# Side-chain swaps in a minibinder against cytidine deaminase

Target, cytidine deaminase from Mycoplasmatota: MIKQIKQLDMKHNELLRLLDKAYCVYSNFHVACILVDDQNKEYQGVNVEFASYPITLCAERNAIGTMITSSNSDHLPVIKQIHLMSDSNDSNASPCGMCRQALWEFSDDSTLITIYYKNQTKKTYQFKQLLPLGFNHKAMTAK

Starting binder, 63 residues: NIEFEDYDELEDAAIEIVEENEDKGLSASELLAILRKRYPDSKSVNAFPEKTIEFLLQQIKQQ

A model of the two together, with the target as the first chain:
């Protein structure tokens, strides 16, 4: 049973296939993201680069767009798991500051992020701990 | 930032504990208590809020 459950965790393979869909002709750096919400529904995103590079869309924010567009209006999804893969094999491939803040808008203290590497290793963090000088709507309303 | 490199091991342990107790069903607080007893030095187990374990339990039960 345990081996069967672990073999059913196909996020690495799903992310690897998703990675090929990135539009990254300027950097050749692929990023893929899968969000899992509080109803265990999944939403995908890849990075999309433009010739005007500062308007590049990150995989994480594209996945948020998918999540919101796909969601039922009666329930605002809460992100419980973030699964992220890039071409990098080291820990500095975590989400950038803007993407961390965007993800946090729909996350809570229970949210986990797992960063997957092409060498088949991964690292998991409490997402809240990746907000270095974190700012969110909860901080604004608590006062 | 604190990395939880042992999270995969804890996830595996959670699956085992749930299977060992599938007759009775476990609450998230019971599962977390068992994990903390088995891994008293784990940063992951000591840092996780109960709601993280609650969602993990939900995922395990949906499989």
């Amino acid at each position: 049973m345990i081996k069967q459950i672990k073999q059913l965790d196909m996020k690495h393979n799903e992310l690897l296939r998703l990675l090929d869909k990135a539009y990254c002709v300027y950097s050749n750096f692929h990023v893929a993201c899968i969000l899992v919400d509080d109803q265990n529904k999944e939403y995908q995103g890849v990075n999309v680069e433009f010739a005007s590079y500062p308007i590049t869309l990150c995989a994480e924010r594209n996945a948020i767009g998918t999540m919101i567009t796909s969601s039922n209006s009666d329930h605002l999804p809460v992100i419980k798991q973030i699964h992220l893969m890039s071409d990098s094999n080291d820990s500095n491939a975590s989400p950038c500051g803007m993407c961390r803040q965007a993800l946090w808008e729909f996350s809570d203290d229970s949210t986990l992020i797992t960063i997957y590497y092409k060498n088949q290793t991964k690292k998991t963090y409490q997402f809240k701990q990746l907000l270095p000088l974190g700012f969110n709507h909860k901080a604004m309303t608590a006062k | 930032n604190i990395e939880f490199e042992d999270y995969d091991e804890l996830e595996d342990a959670a699956i085992e504990i749930v299977e060992e107790n599938e007759d009775k069903g476990l609450s998230a607080s019971e599962l977390l208590a068992i994990l903390r007893k088995r891994y008293p030095d784990s940063k992951s187990v000591n840092a996780f809020p109960e709601k993280t374990i609650e969602f993990l339990l939900q995922q395990i039960k949906q499989q």

The site combined exposed strands with neighboring loops. The binder's N-terminal loop ran along the target strand from Lys122 to Gln126, while binder Tyr7, Phe48 and Thr52 gathered around target Leu112. From the binder's fourth helix, Phe55 reached a patch formed by target Val36, Asp37, Asp38, Lys80 and Gln81.

All structures and binding outcomes here were computed, and none was measured. Each trial changed the best binder so far, called the reference, and was compared with it.

## Trial 1: Phe48→Ile and Pro49→Gln

In a binder loop, Phe48 rested against target Leu112 and Gln126, while Pro49 grazed target Asp109, Ser110 and Gln126. Replacing both was computed to be unfavorable. No reliable binding pose emerged, though losing ring packing or proline's stiffness could be responsible.

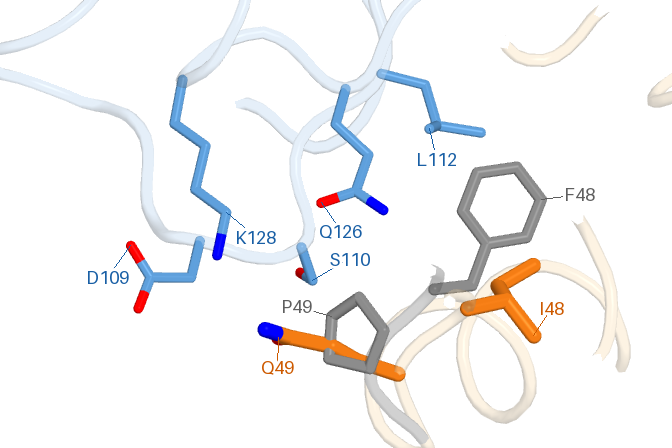
Phe48→Ile and Pro49→Gln near target Ser110, Leu112 and Gln126, with old side chains gray, new ones orange and target residues blue. The close-ups each come from a single predicted structure, whose polar contacts are dashed; the text counts only contacts that most of the models share.

## Trial 2: Lys51→Arg and Phe55→Tyr

On the fourth helix, binder Lys51 brushed target Ser110, and binder Phe55 occupied the patch around target Val36. The calculation disfavored the pair and could not place the variant with confidence. An added hydroxyl may have suited the patch poorly, but the arginine could also be to blame.

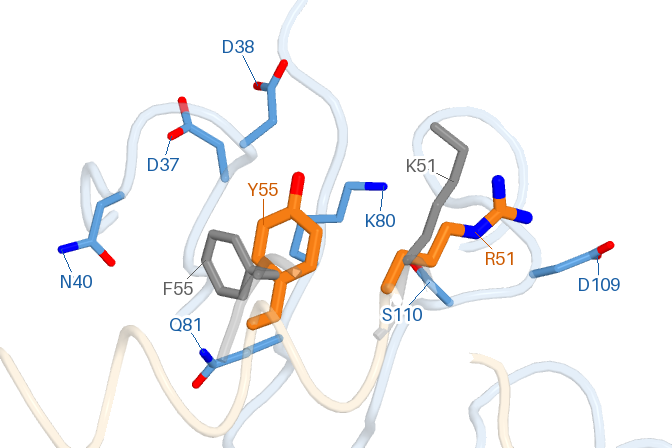
Lys51→Arg and Phe55→Tyr with target Asp38, Lys80, Gln81 and Ser110.

## Trial 3: Asp12→Gln and Gln58→Met

Asp12, on the binder's first helix, formed a salt bridge with target Lys6. Gln58, on its fourth, hydrogen-bonded to the backbone of target Asp38. These swaps were expected to help, and both entered the reference.

Gln12 lay against target Gln4 and hydrogen-bonded to its backbone, while Met58 leaned on target Asn40. The new packing may have outweighed the lost polar contacts, though neither swap was tested alone.

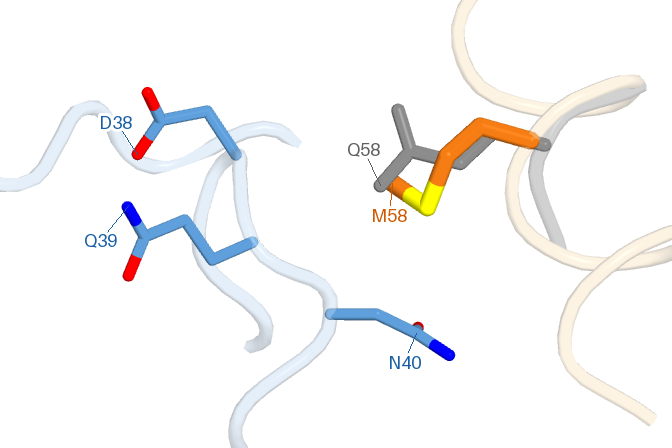
Gln58→Met beside target Asp38, Gln39 and Asn40.

## Trial 4: Phe4→Tyr and Ile34→Leu

Phe4, in the binder's N-terminal loop, contacted target Tyr125, whereas Ile34 on its second helix had no lasting target contact. The calculation favored this pair, and both were carried forward.

Tyr4 lay along target Lys123 and hydrogen-bonded to the backbone of target Lys122. Binder Glu5 gained a backbone-to-backbone hydrogen bond with target Thr124, while binder Asp8 lost its packing against target Lys122. Leu34 stayed off the interface, so a better-seated loop is a plausible explanation, although an effect within the binder's fold remains possible.

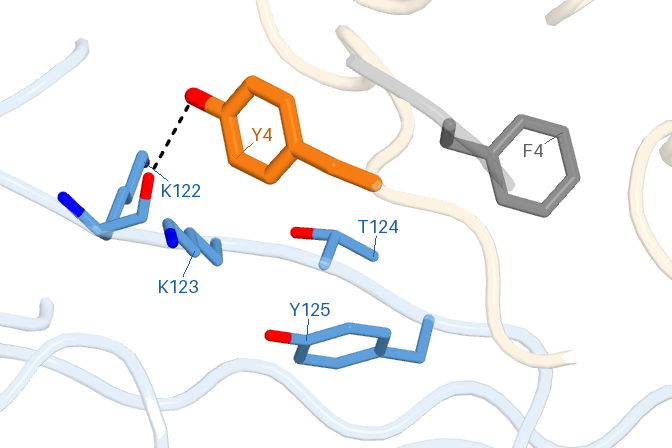
Phe4→Tyr along target Lys122 to Tyr125, with the old binder overlaid on the new pose.

## Trial 5: Phe55→Ile

Binder Phe55 touched target Val36, Asp37, Asp38, Lys80 and Gln81. This single swap was computed to be strongly unfavorable, leaving no dependable pose. Isoleucine is also hydrophobic, but it is shorter and branches near the backbone, so the patch probably needed the ring's reach and flat shape.

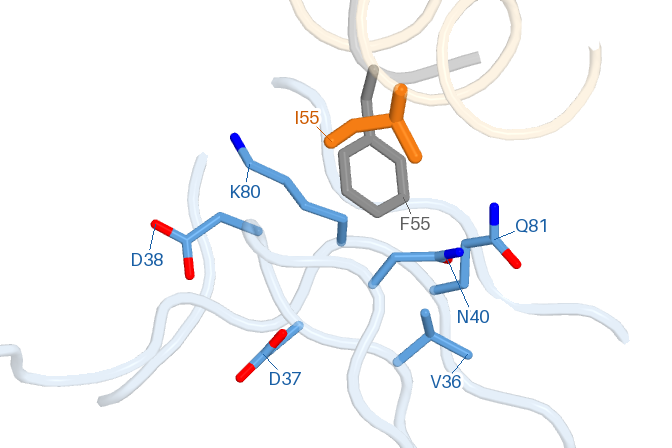
Phe55→Ile among target Val36, Asp37, Asp38, Lys80 and Gln81.

## Trial 6: Glu5→Lys and Thr52→Ser

Binder Glu5 paired its backbone with target Thr124. Thr52, on the fourth helix, hydrogen-bonded to the backbone of target Ser110 and touched target Leu112. Together, the swaps were expected to hurt.

Ser52 kept both interactions, but Lys5 had no steady partner. Binder Ile2 came away from target Tyr125 and Leu130, and binder Ala47 lost its backbone hydrogen bond to target Gln126, although binder Tyr4 gained contact with Tyr125. This pattern suggests a disturbed N-terminal loop, without clearing the serine.

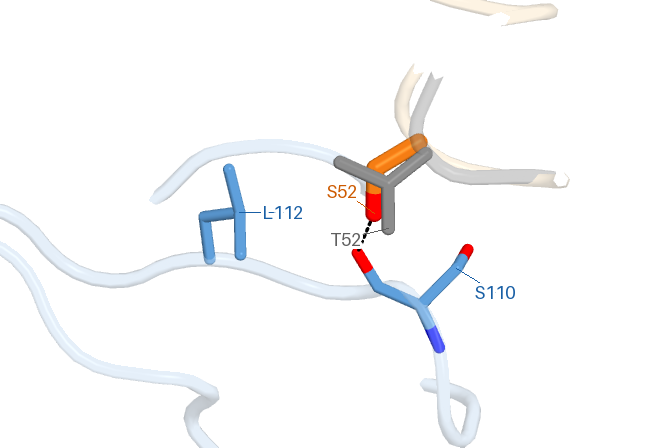
Thr52→Ser beside target Ser110 and Leu112.

## Trial 7: Thr52→Val

Binder Thr52, still bonded to target Ser110 and touching Leu112, had its hydroxyl exchanged for a methyl group. The swap was computed to be favorable and joined the reference.

Val52 gave up the hydrogen bond and nestled against both target residues, while binder Pro49 lost its packing with Ser110. Since threonine and valine have similar shapes, nonpolar contact here was apparently worth more than the hydrogen bond.

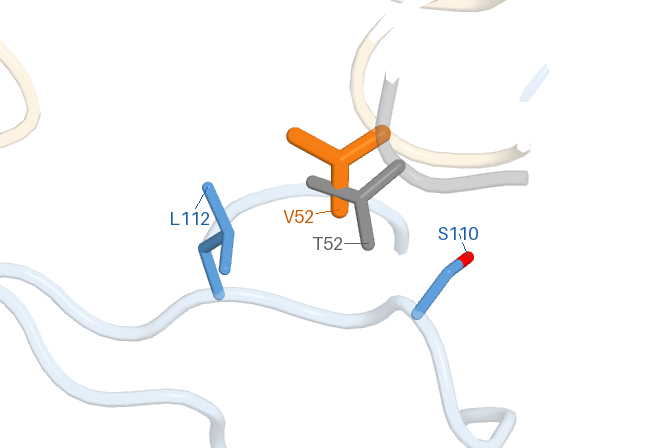
Thr52→Val with target Ser110 and Leu112.

## Trial 8: Glu5→Arg and Lys51→His

Binder Glu5 made the backbone bond to target Thr124, and binder Lys51 only skimmed target Ser110. This pair was heavily disfavored by the calculation, with no trustworthy pose. Placing a positive charge near a lysine-bearing target strand may have contributed, but the histidine's share is unknown.

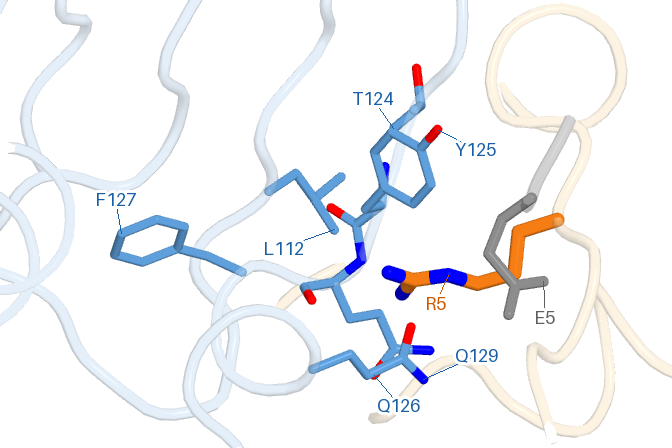
Glu5→Arg near target Thr124, Tyr125 and Gln126, with the variant overlaid on the reference pose.

## Trial 9: Pro49→Ala and Phe55→Ile

Binder Pro49 lightly touched target Gln126, while binder Phe55 still covered the patch around target Val36. The combination was expected to hurt badly, and its placement was uncertain. Ile55 had been very damaging alone, so this said little about alanine beyond its failure to compensate.

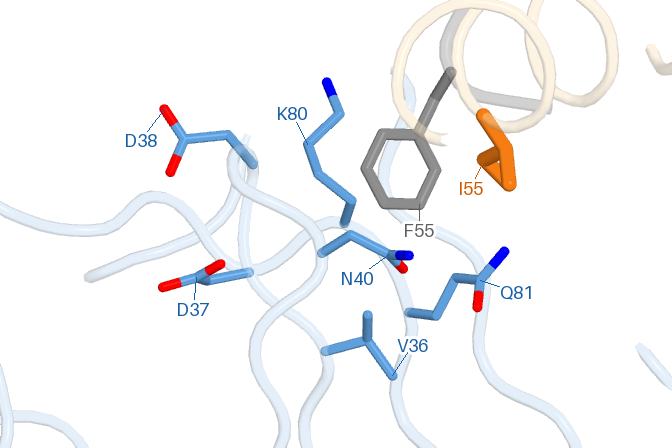
Phe55→Ile near target Val36, Asp38 and Gln81, superimposed on the reference pose.

## Trial 10: Glu3→Thr and Val52→Ile

Glu3, in the binder's N-terminal loop, made glancing contact with target Thr124, Tyr125 and Gln129. Binder Val52 sat against target Ser110 and Leu112. The calculation strongly disfavored the swaps and settled on no convincing pose. Isoleucine may have crowded a snug site, or the loop may have needed its negative charge.

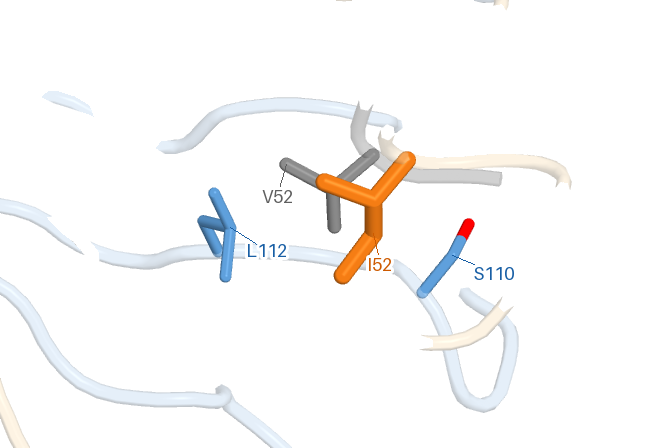
Val52→Ile next to target Ser110 and Leu112.

## Trial 11: Arg38→Lys

Arg38, on the binder's second helix, had no persistent target contact. The swap was computed to be roughly neutral and was not kept. Lys38 also stayed clear of the target, and preserving the charge away from the interface probably changed little.

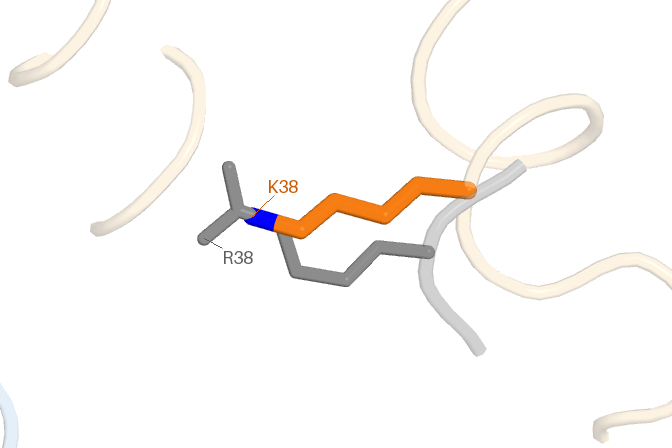
Arg38→Lys, with no target residue near enough to draw.

## Trial 12: Glu3→Ser and Gln62→Arg

Binder Glu3 grazed target Thr124, Tyr125 and Gln129. Gln62, at the end of the fourth helix, lay against target Asn40 and hydrogen-bonded to it. These swaps were computed to be very unfavorable. Without a reliable pose, the lost amide interaction and the shift toward positive charge both remain possible causes.

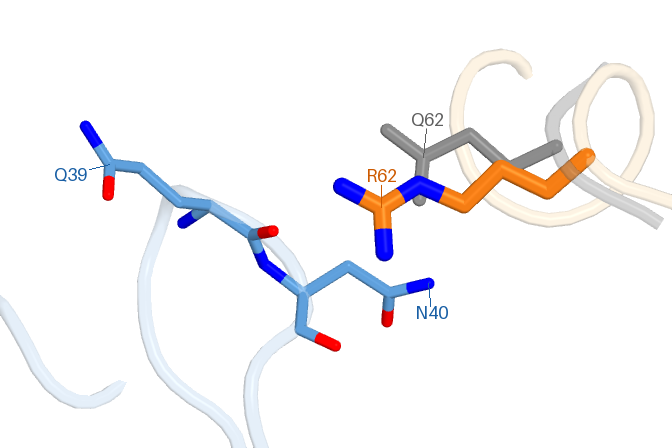
Gln62→Arg near target Gln39 and Asn40, overlaid on the reference pose.

## Trial 13: Glu9→Gly and Gln62→Ile

Glu9, on the binder's first helix, had no steady target partner, while binder Gln62 bonded to target Asn40. The pair was expected to hurt considerably and gave no credible pose. Glycine tends to destabilize helices and isoleucine's side chain cannot hydrogen-bond, so either could have mattered.

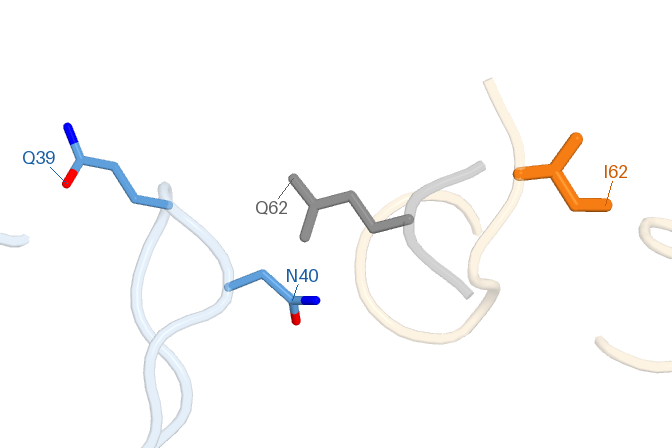
Gln62→Ile near target Gln39 and Asn40, superimposed on the reference pose.

## Trial 14: Glu5→Ile

Binder Glu5, the backbone partner of target Thr124, was changed alone. The calculation disfavored the swap. Like lysine earlier, Ile5 held no stable target contact. This suggests that a side chain can influence a backbone hydrogen bond, perhaps through charge or the loop's preferred shape.

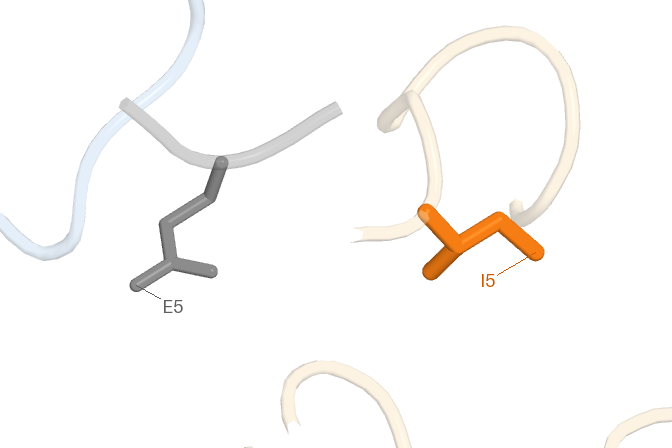
Glu5→Ile, with the old binder overlaid on the new pose and no target residue close enough to draw.

## Trial 15: Val52→Tyr and Phe55→Thr

Binder Val52 contacted target Ser110 and Leu112, one helical turn from binder Phe55 on its patch. Changing both was computed to be highly unfavorable, and the binder could not be placed reliably. Tyrosine may have been too bulky for the first site and threonine too small for the second.

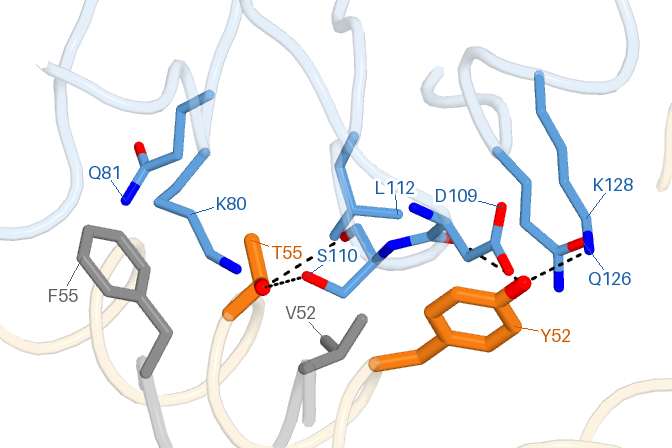
Val52→Tyr and Phe55→Thr with target Lys80, Gln81, Ser110 and Leu112.

## Trial 16: Gln12→Asp and Gly25→Asp

By now binder Gln12 only brushed target Lys3, and Gly25, in a binder loop, had no regular target contact. The swaps were favored by the calculation, and both passed into the reference.

The pose shifted, and Asp12 regained its salt bridge with target Lys6. Binder Tyr7 reached target Leu8, and binder Asp8 also paired with Lys6, despite approaching the like charge of target Asp9. Asp25 made no steady contact. Better charge pairing may explain the gain, but position 12 changed alongside another residue both here and in trial 3, so its own contribution is unresolved.

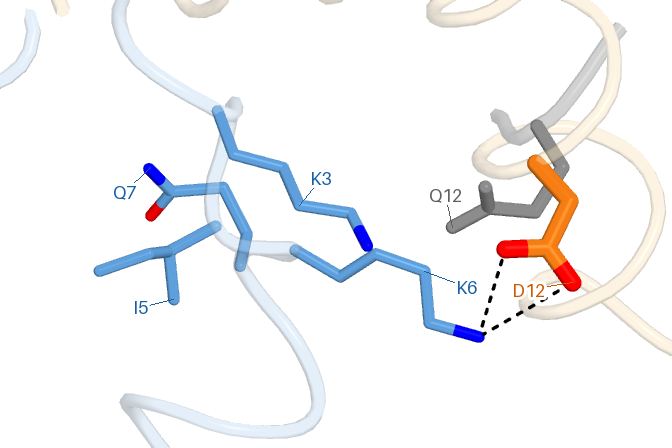
Gln12→Asp near target Lys3, Ile5, Lys6 and Gln7.

## Trial 17: Tyr7→Ser and Met58→Gln

From the first helix, binder Tyr7 spanned target Leu8, Leu112 and Thr124, while binder Met58 rested on target Asn40. These swaps were expected to hurt severely, and no pose was dependable. Serine probably could not cover the ring's surface, though losing methionine may have added to the cost.

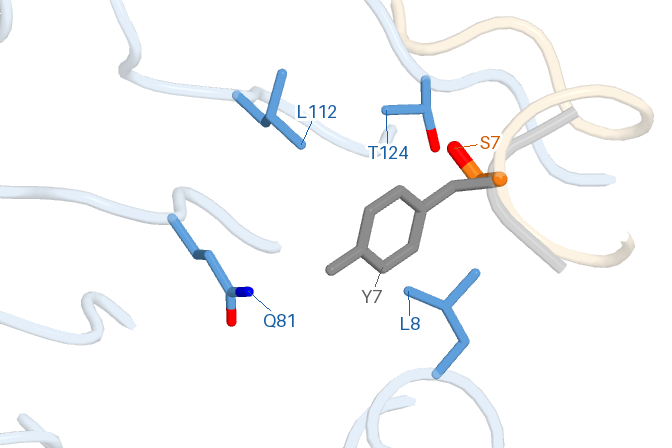
Tyr7→Ser near target Leu8, Leu112 and Thr124, overlaid on the reference pose.

## Trial 18: Glu11→Ile and Asp12→Asn

Glu11, on the binder's first helix, touched target Lys6 and Gln7 and hydrogen-bonded to the backbones of target Gln7 and Leu8. Binder Asp12 held its salt bridge to Lys6. The calculation sharply disfavored removing both acids.

In a shifted pose, Ile11 met target Leu112 and Thr124, Asn12 had no stable partner, and binder Ile2 lost target Tyr125, Gln129 and Leu130. One or both acids probably helped hold the binder in register.

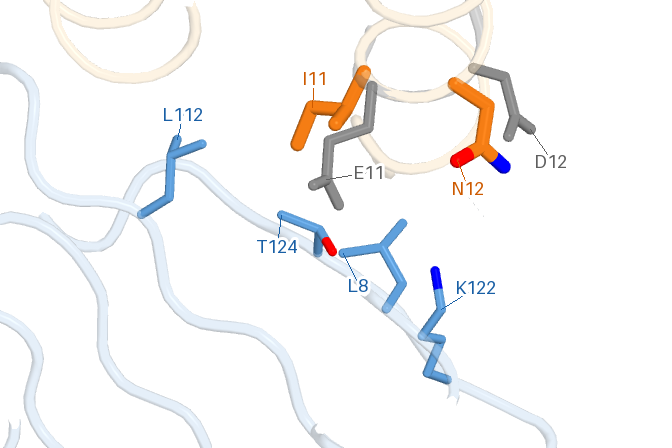
Glu11→Ile and Asp12→Asn with target Leu8, Leu112 and Thr124, the old binder overlaid on the new pose.

## The best design and what the target wants

The best design came from trial 16: NIEYEDYDELEDAAIEIVEENEDKDLSASELLALLRKRYPDSKSVNAFPEKVIEFLLMQIKQQ

It carried Phe4→Tyr, Gly25→Asp, Ile34→Leu, Thr52→Val and Gln58→Met, with position 12 back at aspartate. It was computed to be far more favorable than the start, with a confidently predicted interface.

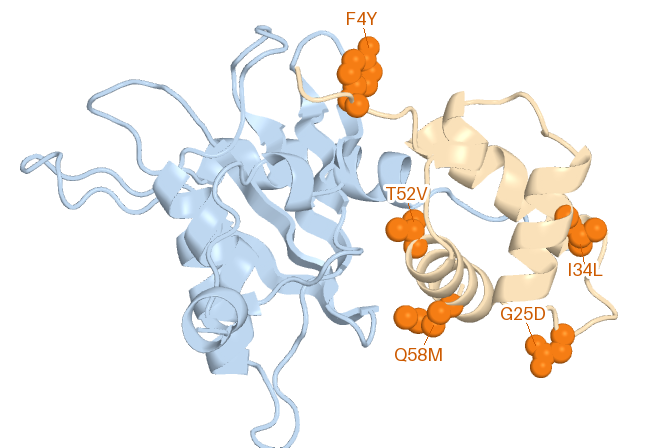
The final complex, with the target pale blue, the binder pale orange and side chains that differ from the start as orange spheres.

The predictions favored a nonpolar center of specific shape. The clearest evidence was for phenylalanine at binder position 55, on the patch around target Val36, and compact valine at 52, against target Ser110 and Leu112. Binder Tyr7 and Phe48 added rings around Leu112, although they were replaced only in paired swaps.

Around that center, the favored design set binder Asp8, Glu11 and Asp12 against the target's Lys6 to Leu8 segment, and binder Met58, Gln59 and Gln62 against target Asn40. Binder Ile2 and Tyr4 packed by target Tyr125, while binder Glu5 paired its backbone with target Thr124.

The predictions argued directly against isoleucine at binder positions 5 and 55. More tentatively, paired swaps warned against positive charge at 5, anything larger than valine at 52, tyrosine or threonine at 55, shrinking Tyr7, and replacing Glu3, Glu11 or Gln62.